Mutations at the interface between a nanobody and a phosphoribosyltransferase

The surface covered by the starting nanobody had two parts: the end of a helix with the loop that follows it, and a short strand with its flanking loops. Both belonged to the target, a phosphoribosyltransferase from the Terrabacteria group. All structures and binding effects described here were predicted by computation, and none was measured.

Target sequence: MDDRMSDKTSLDFTTISQRLKALTLPEVDYVVGIATGGIVPAAMVAHQLDKPLALMRVQHRDEDNTPIYEPPLLSTSPSLPGDALRILLVDDVCVSGGTLQTAKQALGDRHITTLVMKGQGDYVLFPEIAACVNWPWKPPR

Starting nanobody: QVQLQESGGGLVQAGGSLRLSCAASGNTFSDAQMGWYRQAPGKEREFVAAIFPTGETFYADSVKGRFTISRDNAKNTVYLQMNSLKPEDTAVYYCASYRDGYWGQGTQVTVSS

A model of the two together, with the target as the first chain:
């Protein structure tokens, strides 16, 4: 039996919020979310920590070397206050770490802690979930 | 470079207990989320337990109440205490580091009825 696409898991906001509340994150000055998948998770955790939120994108070029259309585009180097030295960097899924590494480089000489919903990072909120997830902020497919 | 070495597996009768250990070397352990996974023959690898650097723990429903994950940061070691073992717990158990994406080589646990 191979039924790869029947393994999706649905999560709701309450479950995600409760898991975040059960976790003690390190002290940070700023939360930075990686668009697009990281926007909602970053907003949820910034609200919980009572910390300011910035959003960024990681520039990636498609096969034709054309930027993905999404106006207005977010910055690949977000402007942060000089005292934002400890960053919580948030994305939804990280398979290989390349996106997080690019974002870390763009954030420069700061202390970066990563939080992802699943995959690979300093904090992985749902380590038990292997299958694809139907996130509550994304439409059903 | 992180190396993870599991130990403590073996053959045990149903209802028995085992304690698995995972020693980490080559990297700082104390700020890494660690976990245990298992894979039975012919099945996909499944999550068992995780422990955050700050000590919070999460368990798969199938093991909650029977298994306990813990860590000793001074020894760079994570443990899995397995109590009330059942034949369906038979698997190779793998230690994992979430920051680095590394797995250990696994240790066999066999629970006989």
């Amino acid at each position: 039996m191979d039924d790869r696409m029947s393994d999706k898991t649905s999560l709701d906001f309450t479950t995600i919020s409760q898991r975040l509340k059960a976790l003690t994150l390190p002290e940070v000055d700023y939360v930075v979310g990686i668009a697009t998948g990281g926007i909602v998770p970053a907003a949820m955790v910034a609200h919980q920590l009572d910390k300011p939120l910035a959003l960024m994108r990681v520039q990636h070029r498609d096969e034709d070397n054309t930027p993905i259309y999404e106006p207005p585009l977010l910055s690949t180097s977000p402007s942060l206050p000089g005292d934002a030295l400890r960053i919580l960097l948030v994305d939804d899924v990280c398979v290989s770490g390349g996106t997080l590494q690019t974002a870390k480089q763009a954030l420069g000489d700061r202390h970066i802690t990563t939080l992802v919903m699943k995959g690979q990072g300093d904090y992985v909120l749902f380590p038990e979930i292997a299958a694809c997830v139907n996130w509550p902020w994304k439409p059903p497919r | 470079q992180v190396q993870l070495q599991e130990s403590g597996g073996g053959l045990v009768q149903a209802g028995g207990s085992l304690r698995l250990s995972c020693a980490a070397s080559g990297n700082t352990f104390s700020d890494a989320q660690m976990g245990w996974y298992r894979q039975a023959p012919g099945k996909e690898r499944e999550f068992v337990a995780a422990i955050f650097p700050t000590g919070e723990t999460f368990y798969a429903d199938s093991v909650k109440g029977r298994f306990t994950i813990s860590r000793d940061n001074a020894k760079n070691t994570v443990y899995l205490q397995m109590n009330s073992l059942k034949p369906e717990d038979t698997a190779v158990y793998y230690c994992a580091s979430y920051r680095d994406g590394y797995w250990g080589q696994g240790t066999q646990v066999t629970v006989s009825s």

Residues are numbered sequentially along each chain, without an antibody numbering scheme. Each mutant was made from, and compared with, the best design so far, called the incumbent.

1. The binder's Pro53 (CDR2), which lay against target Tyr123, was mutated to Tyr, and Tyr98 (CDR3) to Trp. Tyr98 had touched target Val124 and Pro127 and formed a backbone hydrogen bond with Gly121. Together these mutations sharply reduced predicted binding. No reliable binding mode emerged, and either enlarged side chain may have crowded the strand.

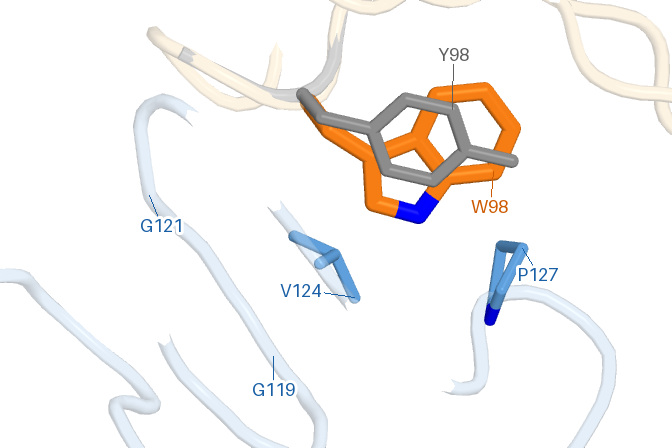
Tyr98 to Trp, laid onto the earlier pose near target Gly121, Val124 and Pro127, with the old side chain gray, the new one orange and target residues blue. Throughout, dashed lines are the polar contacts of just the one model drawn; some don't hold up in repeat predictions, and the text doesn't count them.

2. Gly101 in CDR3, which only grazed target Gln120, was mutated to Thr. The mutant was predicted to associate less readily than the incumbent. Thr101 made the same marginal contact, but the binder's Arg99 lost its backbone hydrogen bond with target Gly121. A branched residue may have restricted a loop conformation that glycine allowed.

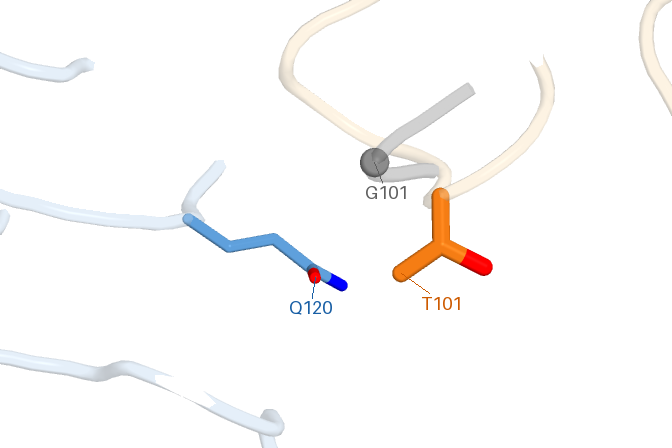
Gly101 to Thr beside target Gln120.

3. Gln33 in CDR1, which rested on target Val124 and hydrogen-bonded to its backbone, was mutated to Phe. The binder's modelled hold on the target was far weaker, and its position could not be assigned with confidence. A phenyl ring cannot replace an amide's hydrogen bond, so the strand's backbone probably lost a partner while having to accommodate more bulk.

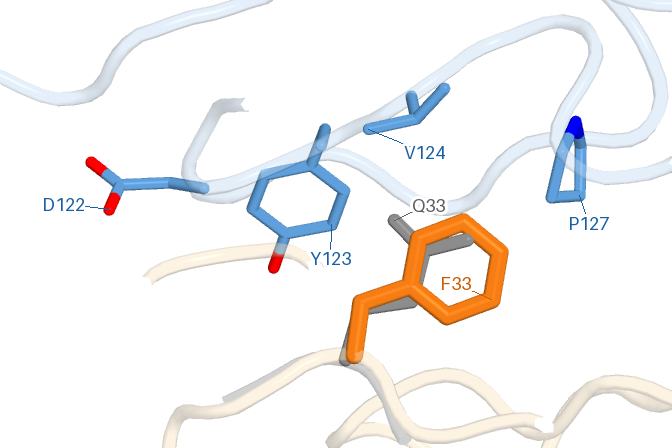
Gln33 to Phe near target Asp122, Tyr123, Val124 and Pro127.

4. In CDR2, Ala50 was mutated to Thr and Glu56 to Ile. Ala50 had touched target Pro127, while Glu56 lay against Leu23 and Thr24 and hydrogen-bonded to the latter's backbone and side chain. Much looser binding was predicted, without a dependable structure. Removing Glu56 may have left target Thr24 with too little polar support, although the two mutations were not separated.

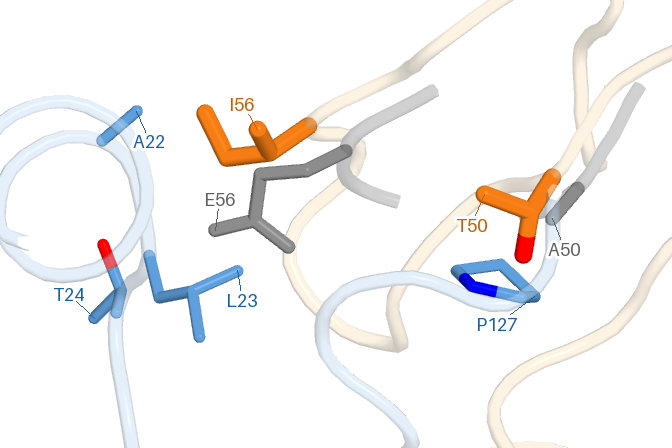
Glu56 to Ile and Ala50 to Thr, with target Ala22, Leu23, Thr24 and Pro127.

5. Met34 in CDR1, which had no persistent target contact, was mutated to Leu, and Phe58 in CDR2, which leaned on target Arg19, to Tyr. Predicted binding fell far short of the incumbent's. Tyr58 hydrogen-bonded to Arg19 and reached target Glu128, while Leu34 stayed out of contact. However, the binder's Phe52 exchanged target Tyr123 and Val124 for Pro127, and framework Tyr37 lost its bond to the Pro127 backbone. These losses may have outweighed the gains.

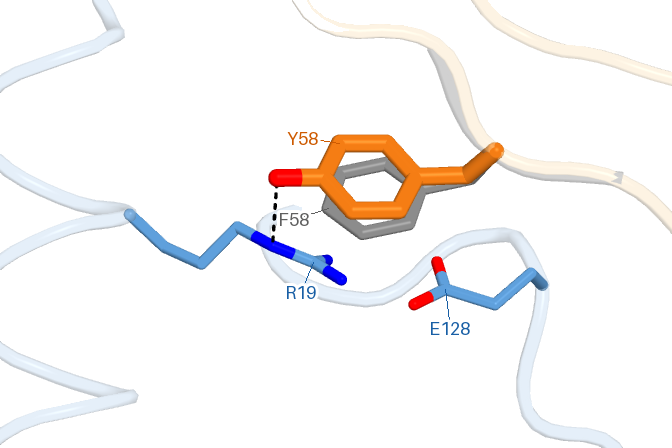
Phe58 to Tyr beside target Arg19 and Glu128, with the old binder laid onto the new pose.

6. In CDR3, Tyr98 was mutated to Arg and Asp100 to Asn. The former had lain across target Val124 and Pro127, with a backbone bond to Gly121, and the latter had brushed Gln120. The pair greatly reduced computed binding and left the complex poorly defined. A charged arginine plausibly suited this nonpolar patch badly, but Asn100 could also have contributed.

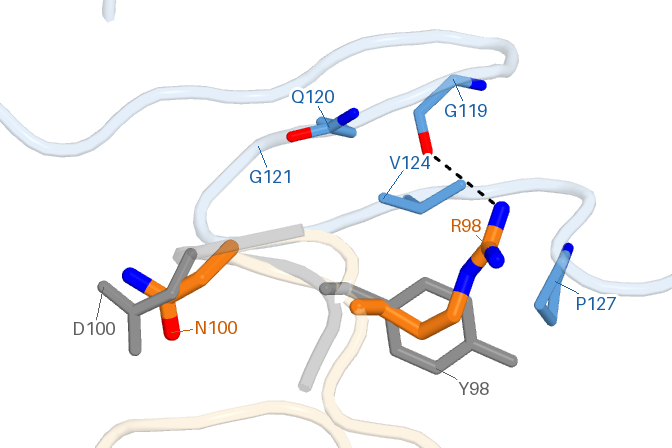
Tyr98 to Arg and Asp100 to Asn near target Gln120, Gly121, Val124 and Pro127.

7. The binder's Pro53, in contact with target Tyr123, and Arg99, bonded through its backbone to target Gly121, were both mutated to Glu. This mutant was expected to associate far less readily, and no credible arrangement was found. The added negative charge may have been repelled by target Asp122.

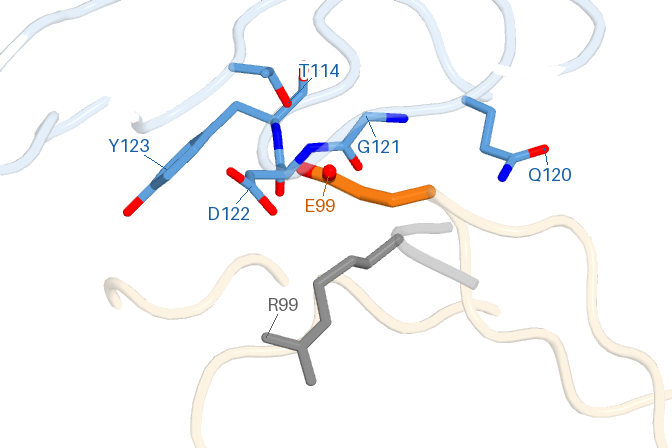
Arg99 to Glu, laid onto the earlier pose near target Gln120, Gly121, Asp122 and Tyr123.

8. The binder's Gln33, hydrogen-bonded to the backbone of target Val124, was mutated to Leu, and Gly101, at the edge of target Gln120, to Asn. The predicted hold was much weaker, and the binder's placement was uncertain. Like Phe, Leu could not supply the bond to Val124, but losing the flexible glycine may also have mattered.

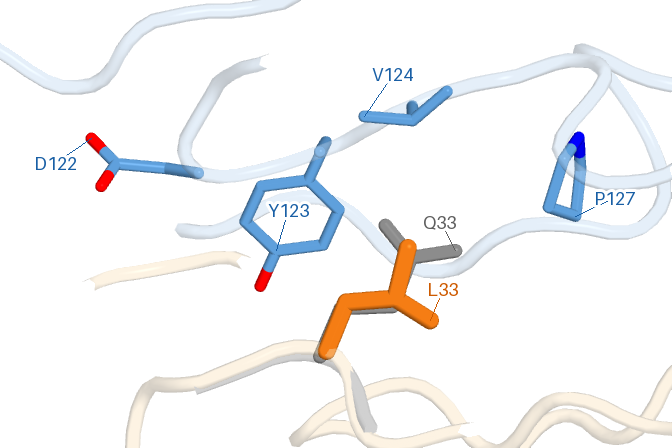
Gln33 to Leu, laid onto the earlier pose near target Tyr123, Val124 and Pro127.

9. In CDR2, Pro53 was mutated to Asn and Glu56 to Ile. Pro53 had touched target Tyr123, and Glu56 had touched Leu23 and hydrogen-bonded to Thr24. Much tighter binding was predicted, and this mutant became the incumbent. The binder shifted, with Asn53 now bonding to the Thr24 backbone and Ile56 resting on target Ala22. Binder Phe52 left Tyr123 and Val124 for Arg19 and Ala22, the backbone of binder Asp31 bonded to Tyr123, and Tyr37 lost its bond to Pro127. Asn53 appeared to take over the polar role of Glu56, allowing a nonpolar residue to cover the helix end.

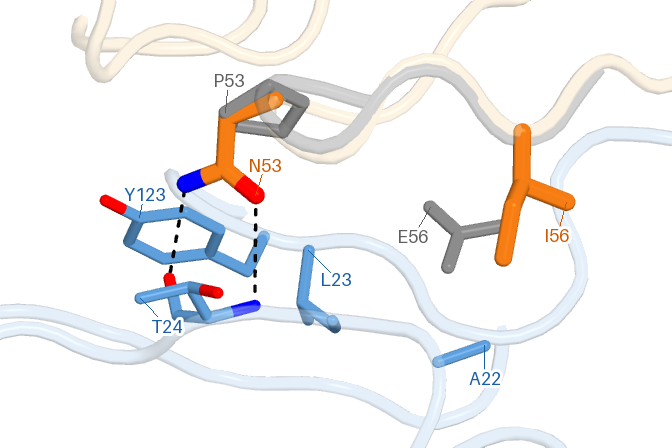
Pro53 to Asn and Glu56 to Ile near target Ala22, Leu23, Thr24 and Tyr123, with the old binder laid onto the new pose.

10. With Asn53 and Ile56 retained, Ala50, which touched target Pro127, was mutated to Thr. The mutant outperformed the incumbent in predicted binding and replaced it. Thr50 kept the Pro127 contact, perhaps filling the space better. Binder Thr54 gained contact with target Thr24, while Gln33 stopped packing against Val124 and Phe58 withdrew from Pro127 and Glu128. This design differed from mutant 4 only by Asn53, which showed how much the Thr50 and Ile56 combination depended on that residue in the models.

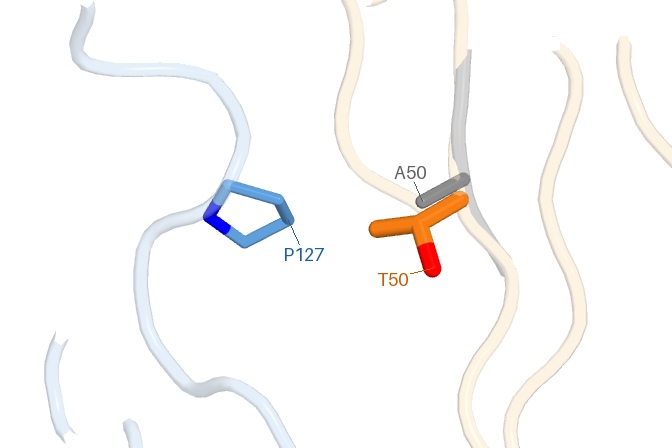
Ala50 to Thr beside target Pro127.

11. In the incumbent, now carrying Thr50, Asn53 and Ile56, Thr54 was mutated to Ala and Asp100 to Leu. Thr54 had bonded to the backbone of target Ala22 and nestled against Ala22, Leu23 and Thr24. Asp100 had formed a backbone hydrogen bond to target Asp122, despite their like charges. The mutations markedly reduced predicted binding. Ala54 only skimmed Ala22 and Thr24, and Leu100 made no lasting contact. Any relief of charge repulsion was apparently outweighed by the lost bonds and packing.

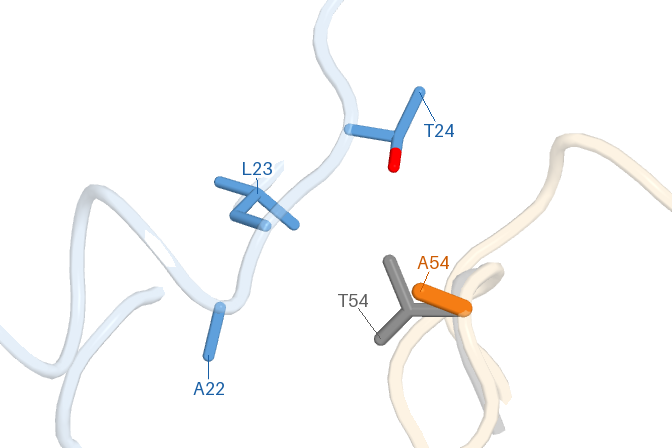
Thr54 to Ala near target Ala22, Leu23 and Thr24.

12. The binder's Phe58, lying against target Arg19, was mutated to Tyr, this time alone. The mutant was predicted to associate about as readily as the incumbent, which was kept. Tyr58 preserved the contact and added a hydrogen bond to Arg19. That bond had brought no evident benefit in mutant 5 either, possibly because it merely replaced bonds to water.

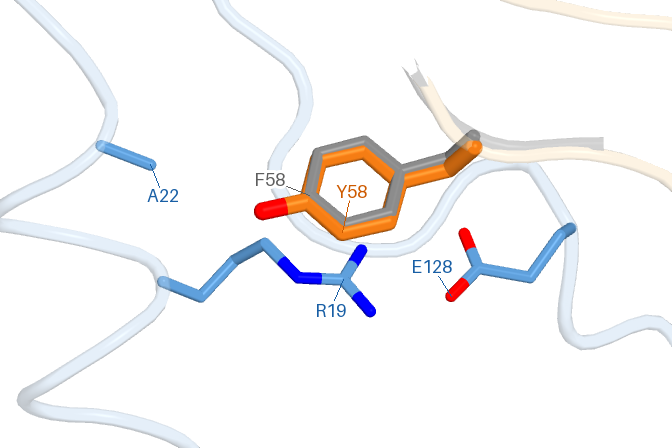
Phe58 to Tyr near target Arg19, Ala22 and Glu128.

13. The binder's Thr54, bonded to the backbone of target Ala22 and fitted against Ala22, Leu23 and Thr24, was mutated to Ser. The modelled hold on the target was weaker. Ser54 kept the hydrogen bond but lost the packing, and a new contact between binder Tyr98 and target Pro127 did not compensate. The methyl group of threonine therefore seemed to contribute in its own right.

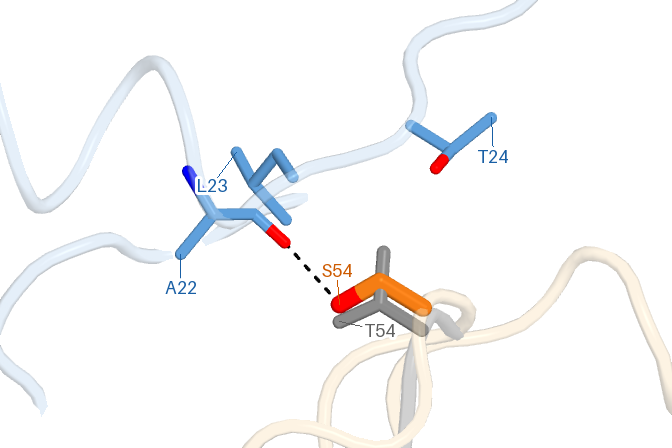
Thr54 to Ser near target Ala22, Leu23 and Thr24.

14. The binder's Phe58, against target Arg19, was mutated to Asn, and Tyr98, now against target Asp122 and Val124, to Glu. Far looser binding was predicted, with no trustworthy model of the complex. Both aromatic surfaces were gone, and Glu98 would probably have faced the like charge of Asp122. Either mutation could have been responsible.

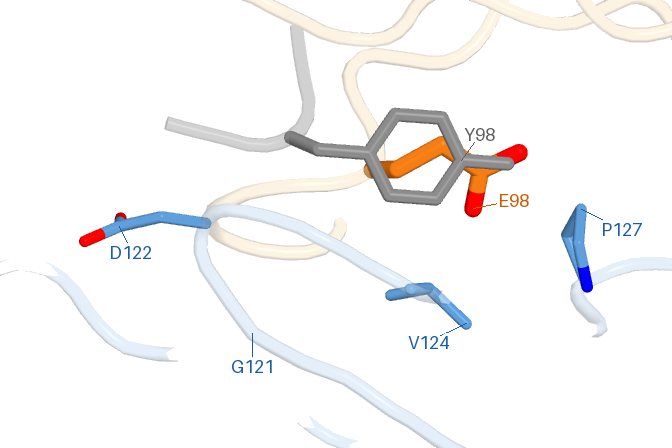
Tyr98 to Glu near target Gly121, Asp122, Val124 and Pro127.

15. The binder's Phe52, which covered target Arg19, Ala22 and Leu23, was mutated to Leu, and Arg99, in faint contact with target Asp122, to Lys. The mutant greatly underperformed the incumbent in predicted binding. Lys99 settled against Asp122, while Leu52 kept Ala22 and Leu23 but no longer reached Arg19. The smaller side chain may have covered the helix inadequately, although its effect was not isolated.

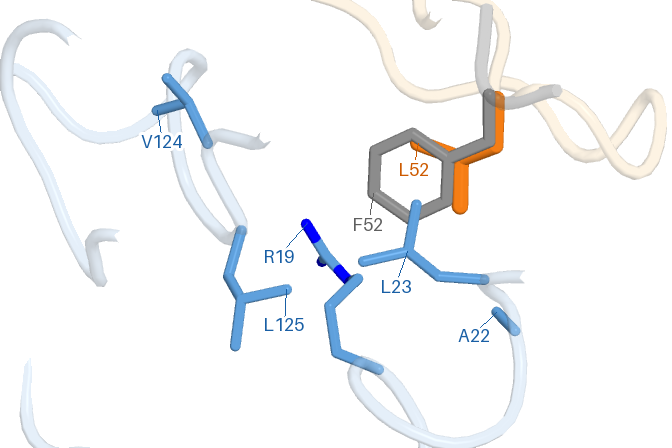
Phe52 to Leu near target Arg19, Ala22, Leu23, Val124 and Leu125.

The best design overall was mutant 10, combining Ala50 to Thr, Pro53 to Asn and Glu56 to Ile. Its interface was modelled with confidence, and its predicted binding far exceeded that of the starting nanobody.

Final sequence: QVQLQESGGGLVQAGGSLRLSCAASGNTFSDAQMGWYRQAPGKEREFVATIFNTGITFYADSVKGRFTISRDNAKNTVYLQMNSLKPEDTAVYYCASYRDGYWGQGTQVTVSS

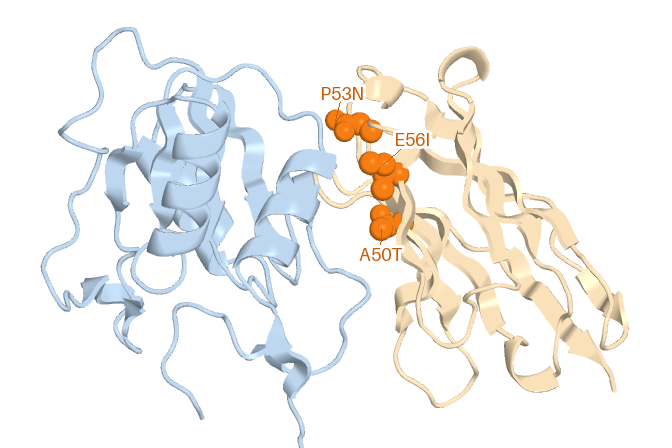
The final complex, with the target pale blue, the binder pale orange and the side chains that differ from the start as orange spheres.

The predictions favored a binder that satisfied the target's exposed backbone and surrounded those bonds with close packing. At the helix end, binder Asn53 bonded to target Thr24, and binder Thr54 supplied both a hydroxyl for the Ala22 backbone and a useful methyl group. Nonpolar Phe52 and Ile56 covered Ala22, while Phe52 and an aromatic residue at binder position 58, either Phe or Tyr, met Arg19. Along the strand, the favored design kept the binder's Gln33 amide for the Val124 backbone, its Tyr98 ring against Asp122 and Val124, and backbone bonds from its Asp31 and Asp100 to Tyr123 and Asp122. Binder Thr50 and framework Phe47 covered target Pro127.

Single mutations argued against Phe at binder position 33, Ser at 54 and Thr at 101. Less directly, paired mutations discouraged replacing Tyr98, shrinking Phe52, adding acidic residues near target Asp122, and introducing Thr50 and Ile56 without Asn53.